Editing a minibinder against a Herbaspirillum chemotaxis protein

The starting design was a 79-residue minibinder with two helices, rich in lysine and glutamate, and it had no settled position on its target, a chemotaxis protein from Herbaspirillum (possibly a single domain of it). All structures and effects on binding described here were computed, so they are plausible guesses rather than measurements.

Target sequence: MNLADAITKHAGWKVKLRTAIRRKAPVDAASIAQDNCCELGQWLHGEGRISYGSKPEFEAVVECHKQFHVEAGKVAALINAGQFDEAEKSLGSDGAYNAASNAVCTEILHLRQAVG

Starting design: QKHKREKKKEQRKVVKEVFEEVDQIAEEMLDIMEDFEKNPKNSEESQKKYKKKKEKFSKKKKRIVKKMVKKLEKSQQKQ

Predicted complex (target, then binder):
Amino acid sequence: MNLADAITKHAGWKVKLRTAIRRKAPVDAASIAQDNCCELGQWLHGEGRISYGSKPEFEAVVECHKQFHVEAGKVAALINAGQFDEAEKSLGSDGAYNAASNAVCTEILHLRQAVG
Amino acid sequence: QKHKREKKKEQRKVVKEVFEEVDQIAEEMLDIMEDFEKNPKNSEESQKKYKKKKEKFSKKKKRIVKKMVKKLEKSQQKQ
């Protein structure tokens, strides 16, 4: 899997969630919260673990990725509950979603450096 | 060690800056989507222009992320 492609797909989640907020449309919070439904998650729970599972950098990516989906699921739940202002706060530059999203990208870079 | 810690701080700064730029692109695209929905033009030409704009923003996002990766890889190799 290409790192730039993974980060680009990862950034697409924010657009999906902001679109749902603006349309006041429900989303599938349970699927969004699961860390095994995306391409990166499938790699982390499959081939990635077989190849790099002993590296601490790999476990850091797994943990950050899991936390990201936890925060994404929280945003989705807020959207479904009609709490759009709270959802927008999480997506903002100081929000928990944004912090978790940046951490995933940083730890992917650390893993790439370690396996180089 | 101080050198390794400073490099991690620099990487986090670059990631944050790129995602702020990606966020700006996302906000521009959301504004375009909203305008299209408020003033729907049912012409095939209008819908085609809207699709082209979506593709352009997706490509711009991908290019910015690729530049970030290349920048961080070069910084890594100077170590």
């Amino acid at each position: 899997m290409n790192l730039a492609d993974a980060i680009t797909k990862h950034a697409g989640w924010k657009v999906k969630l902001r679109t749902a907020i603006r349309r006041k449309a429900p989303v599938d919070a349970a699927s969004i919260a699961q860390d095994n439904c995306c391409e990166l998650g499938q790699w982390l729970h499959g081939e990635g673990r077989i190849s790099y599972g002993s590296k601490p950098e790999f476990e850091a990516v797994v943990e950050c990725h899991k936390q990201f989906h936890v925060e994404a699921g929280k945003v989705a739940a807020l959207i479904n509950a009609g709490q759009f202002d709270e959802a927008e706060k999480s997506l903002g530059s100081d929000g928990a979603y944004n912090a978790a999203s940046n951490a995933v990208c940083t730890e992917i870079l650390h893993l790439r450096q370690a396996v180089g | 060690q101080k050198h390794k810690r400073e490099k991690k701080k620099e990487q986090r700064k670059v990631v944050k800056e790129v995602f702020e730029e990606v966020d700006q692109i996302a906000e521009e695209m959301l504004d375009i989507m909203e305008d299209f929905e408020k003033n729907p033009k049912n012409s095939e030409e209008s819908q085609k222009k809207y699709k082209k704009k979506k593709e352009k923003f997706s490509k711009k996002k991908k290019r910015i992320v690729k530049k970030m990766v290349k920048k961080l890889e070069k910084s890594q190799q100077k170590q």

Each variant was compared with the working design, meaning the best one so far. The first carried I64A, which shortened an isoleucine in the binder's second helix that had no assignable contacts. Predicted affinity stayed about level, and the binder's placement remained uncertain.

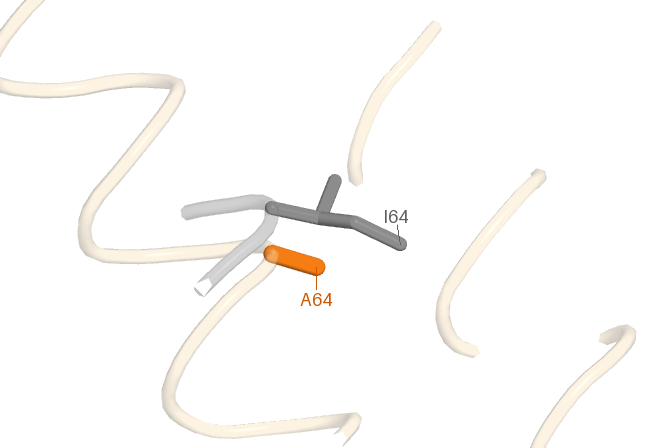
I64A, with the old side chain gray and the new one orange; target residues, blue in close-ups, are too distant to appear here. Each close-up shows one of several predicted models, with close polar atoms joined by dashes; the description keeps to bonds found in a majority of the models.

The next variant combined A26G and E37S in the first helix with V69A in the second, all at positions without known partners. Computed binding went down. No reliable contacts were available to explain this, though glycine and serine may have made the first helix less stable.

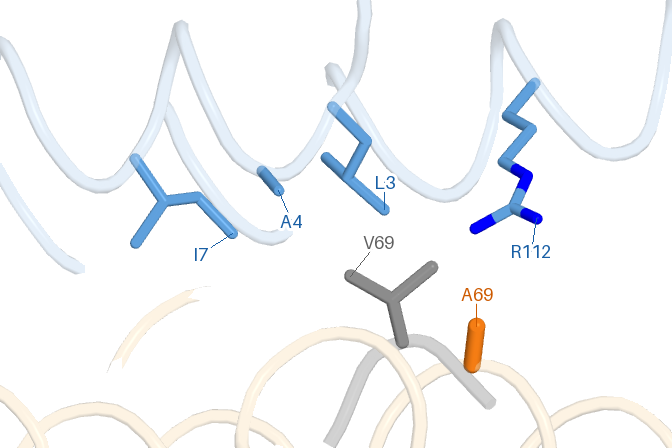
V69A, near target Leu3, Ala4, Ile7 and Arg112.

E34D shortened an acidic side chain in the first helix, again with no established contact. Predicted affinity hardly moved, and no definite interface emerged.

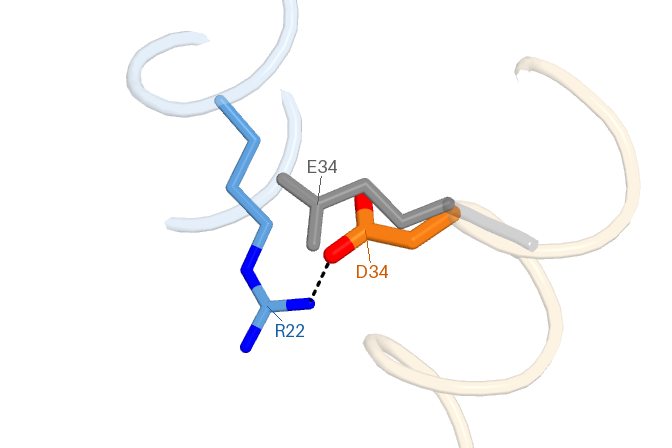
E34D, beside target Arg22.

E27S exchanged another first-helix glutamate of uncertain role for a small, neutral serine. The predicted effect was negligible, and the binder still could not be placed.

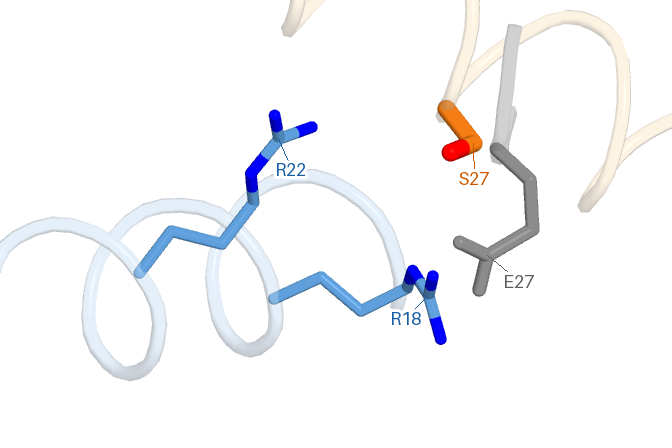
E27S, with target Arg18 and Arg22.

V15W, D23N and K66L together added a bulky ring and removed two charges, at positions whose contacts were unresolved. Predicted affinity fell. Without a dependable picture of the complex, the loss could not be traced to any one edit.

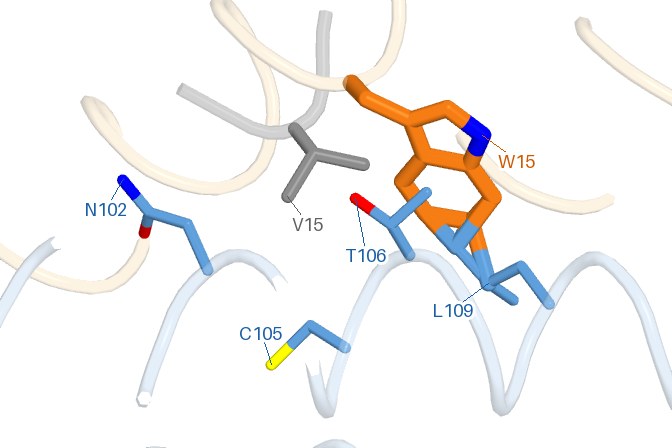
V15W, near target Asn102, Cys105, Thr106 and Leu109.

V69W and L72I reshaped two hydrophobic residues of the second helix, neither with a defined partner. Computed binding was essentially unchanged and the placement stayed ambiguous, leaving the starting sequence as the working design.

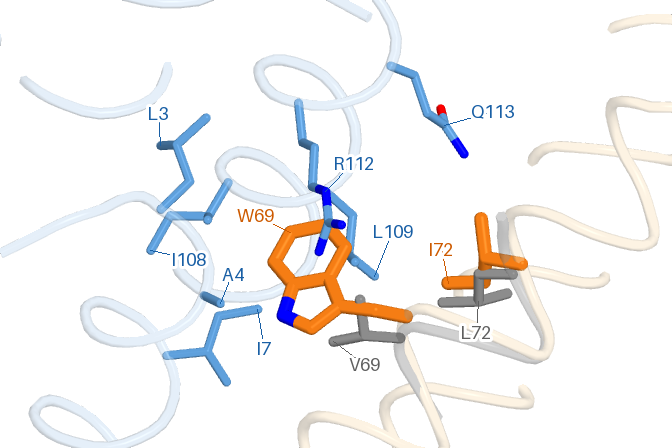
V69W and L72I, with target residues including Ile7, Leu109 and Arg112.

K8R and E73D made charge-preserving swaps near opposite ends of the chain, where the old residues had no reliable contacts. Predicted affinity rose, and both edits were kept. The binder now took a definite position, with its Arg8 against target His110 and its Asp73 in a salt bridge with target Arg112. Arginine's flat end group can rest on a histidine ring, and the shorter acid may have held its charge more firmly in place, but neither edit was tested alone.

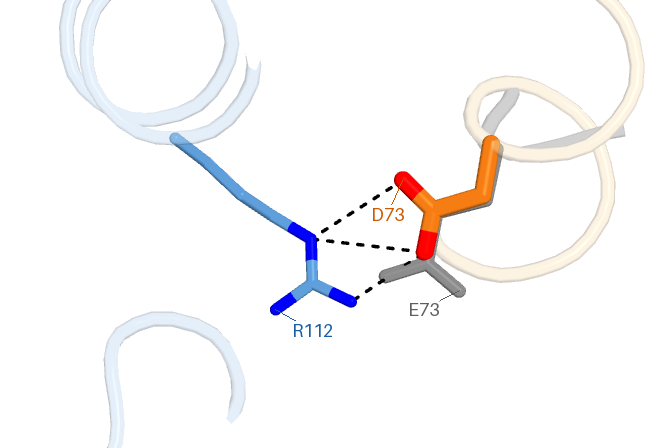
E73D, beside target Arg112.

E27L replaced binder Glu27, which in this arrangement formed salt bridges with target Arg18 and Arg22. Computed binding went up sharply, and the edit joined the working design. Leu27 lay against target Arg18, while binder Met33 gained contact with target Thr19. Leucine favors helices and can cover the hydrocarbon stem of an arginine, which may have outweighed the lost charge pairing. Serine had made no difference here, hinting that removing the charge was not enough, although it was tried before the binder had settled.

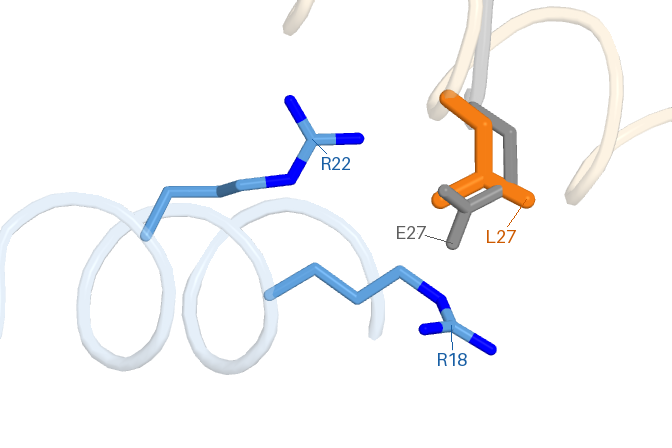
E27L, with target Arg18 and Arg22.

K16H altered a binder lysine that formed a salt bridge with target Asp94. Predicted affinity was about the same, so lysine stayed. The histidine only grazed target Ser93, Asn98 and Asn102, but binder Glu20 gained a hydrogen bond to target Asn98, perhaps offsetting the lost bridge.

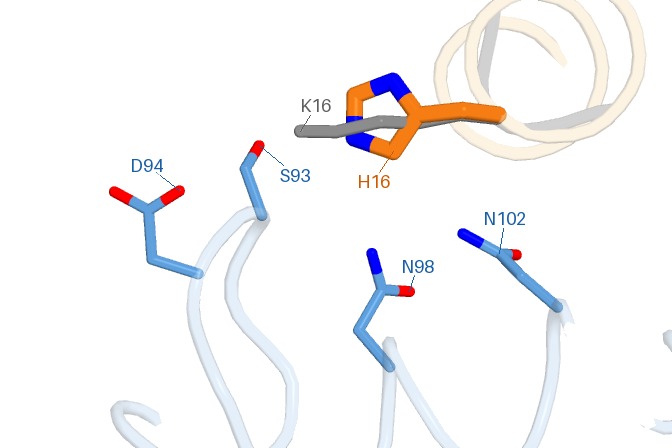
K16H, near target Ser93, Asp94, Asn98 and Asn102.

Q11Y put an aromatic ring in place of binder Gln11, which hydrogen-bonded to target His110 and Gln113. The predicted effect was neutral, and the edit was dropped. Tyrosine kept the bond to Gln113 and leaned on target Leu109 and His110, apparently an even trade of polar contact for packing.

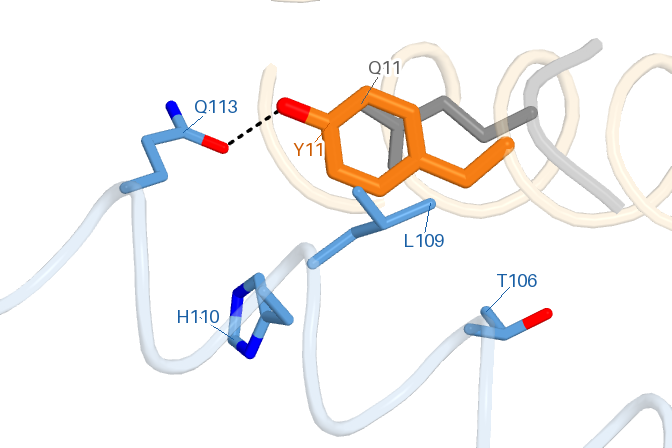
Q11Y, with target Thr106, Leu109, His110 and Gln113.

R8E reversed the charge of binder Arg8, which rested on target His110. Computed binding held steady, and arginine was retained. The glutamate made only faint contact with His110, while binder Gln11 picked up target Leu109. This tolerance suggested that the arginine's contact was not essential.

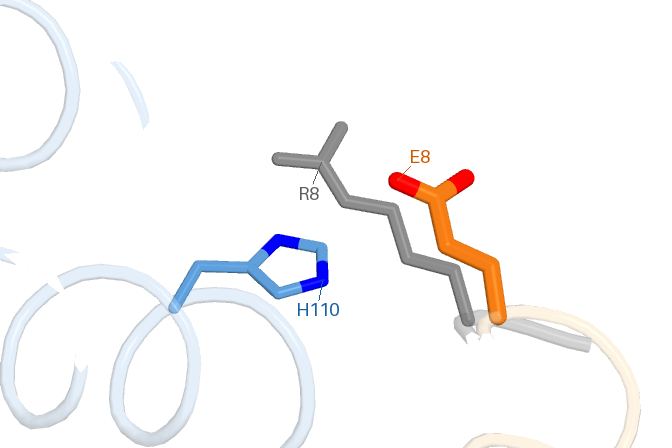
R8E, beside target His110.

K61R changed a second-helix lysine that had no lasting contact with the target. Predicted affinity was higher, and this variant became the working design. Arg61 just reached target Thr8 and Val15. Its greater length and broader hydrogen-bonding group may have helped, though such light contacts explained the gain only in part.

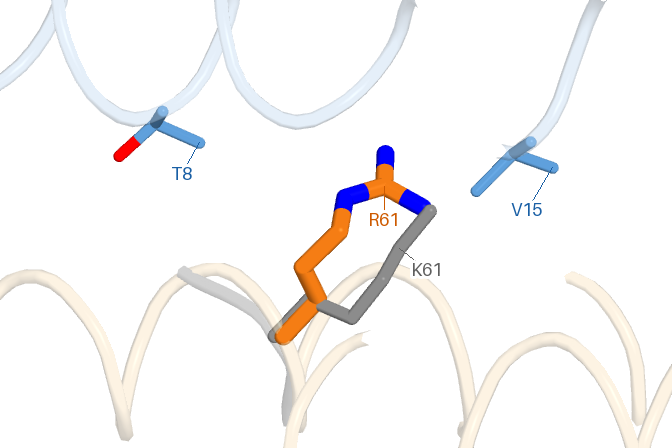
K61R, near target Thr8 and Val15.

R8Y, V15K and E34A came together in the first helix. Binder Arg8 had touched target His110, binder Val15 had sat against target Asn102 and Cys105, and binder Glu34 had lain along target Arg22 in a salt bridge. Predicted affinity fell steeply, and the binder lost its defined position. Forcing a charged lysine into a snug valine site was a plausible cause, as was removing the salt bridge, but the three edits could not be separated.

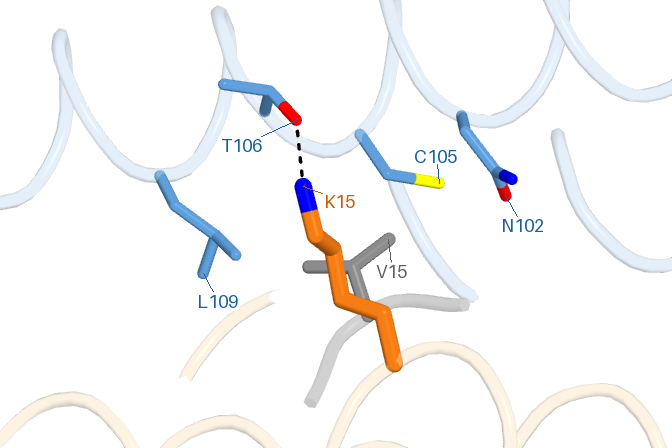
V15K, with target Asn102, Cys105, Thr106 and Leu109.

Another variant combined A26G, E37D and F57Y. Binder Ala26 had brushed target Val15, binder Glu37 had paired with target Arg23, and binder Phe57 had lacked a consistent partner. The predicted effect was positive, and all three were carried forward. Gly26 still brushed Val15 and Asp37 kept the salt bridge, while Tyr57 now pressed on target Val15, as did binder Leu30. Elsewhere, binder Gln11 met target Leu109, the bridge from binder Lys16 to target Asp94 showed up again, and binder Val69 left target Ala4. Better coverage of the target's valine may have driven the gain, but no single edit earned the credit, and A26G had also been part of an unfavorable variant.

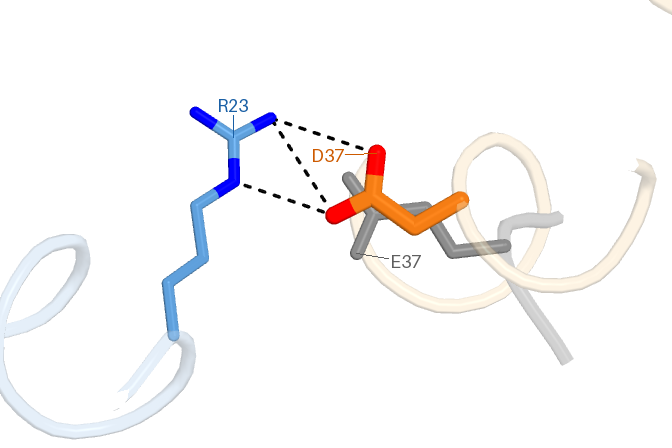
E37D, beside target Arg23.

Q24G, K56E and Q76R changed two binder residues without regular target contacts, along with Gln76, which rested against target Gln113. Computed binding showed no real change, and none was adopted. Arg76 kept the same partner and the other two stayed off the interface, which probably explained the indifference.

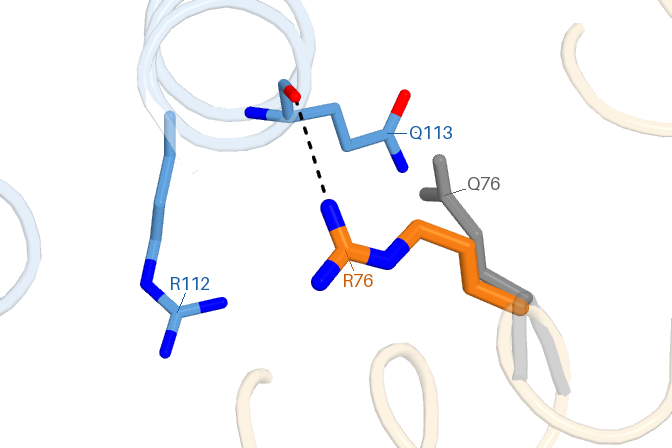
Q76R, near target Arg112 and Gln113.

M68F placed a rigid ring where binder Met68 nestled against target Ile7 and Cys105. Predicted affinity was lower, so methionine remained. The phenylalanine touched target Leu109 instead, and binder Val69 regained target Ala4. The flexible methionine presumably fitted between Ile7 and Cys105 in a way that the ring could not.

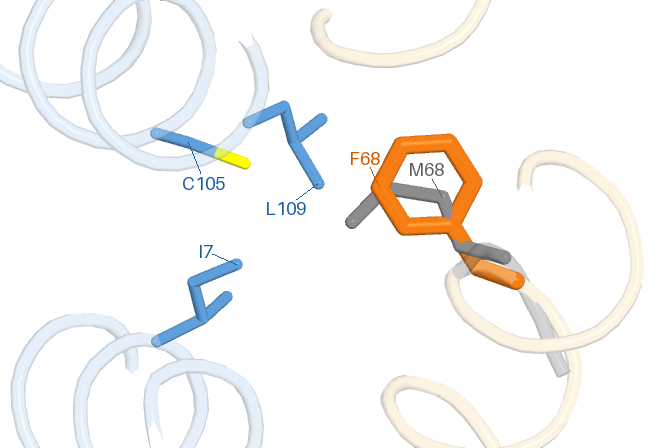
M68F, with target Ile7, Cys105 and Leu109.

S46G was paired with Q76R, changing a binder serine with no persistent target contact and the glutamine beside target Gln113. Predicted affinity neither rose nor fell appreciably, and the working design stood. Arg76 again lay against Gln113, and binder Met68 added a contact with target Leu109 to no evident benefit.

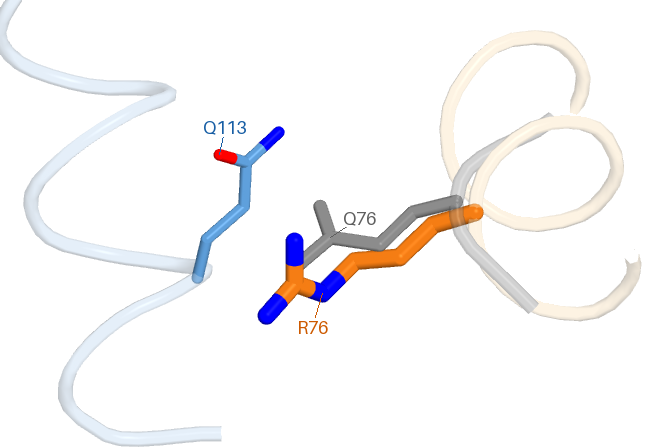
Q76R, beside target Gln113.

The best design overall carried K8R, A26G, E27L, E37D, F57Y, K61R and E73D. Its predicted affinity was far higher than that of the start, and its modelled interface was well defined.

Final design: QKHKREKRKEQRKVVKEVFEEVDQIGLEMLDIMEDFDKNPKNSEESQKKYKKKKEKYSKKRKRIVKKMVKKLDKSQQKQ

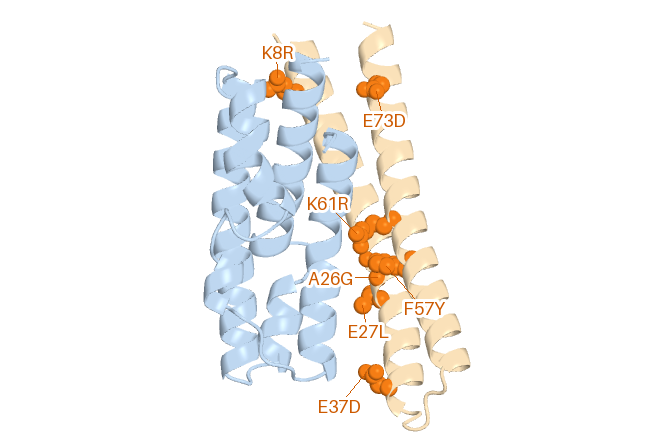
The final complex, with the target pale blue, the binder pale orange and side chains that differ from the start as orange spheres.

The predictions favored a binder that laid nonpolar side chains along the target's helices. Binder Val15, Phe19, Val65, Met68 and Leu72 covered the patch around target Ile7, Ala11, Cys105 and Leu109. Binder Leu27, Leu30, Met33 and Tyr57 covered target Val15, Thr19 and the neighboring arginines. The clearest single-edit evidence supported leucine at binder position 27 and arginine at 61, which in the final model hydrogen-bonded to the backbone of target Thr8 and lay over Ala11 and Gly12.

Around that core, the favored design matched the target's charges. Binder Asp23 paired with target Lys14 and Arg18, binder Asp31 and Glu34 with Arg22, binder Asp37 with Arg23, binder Asp73 with Arg112, and binder Lys16 with Asp94. Even so, leucine did better than a salt-bridging acid at 27, and positions 8, 11, 16 and 76 each tolerated a substitution. The predictions argued against replacing the flexible methionine at 68 with phenylalanine and, less certainly because those edits came in groups, against charge or bulk at 15 and losing the acids at 23, 34 and 37.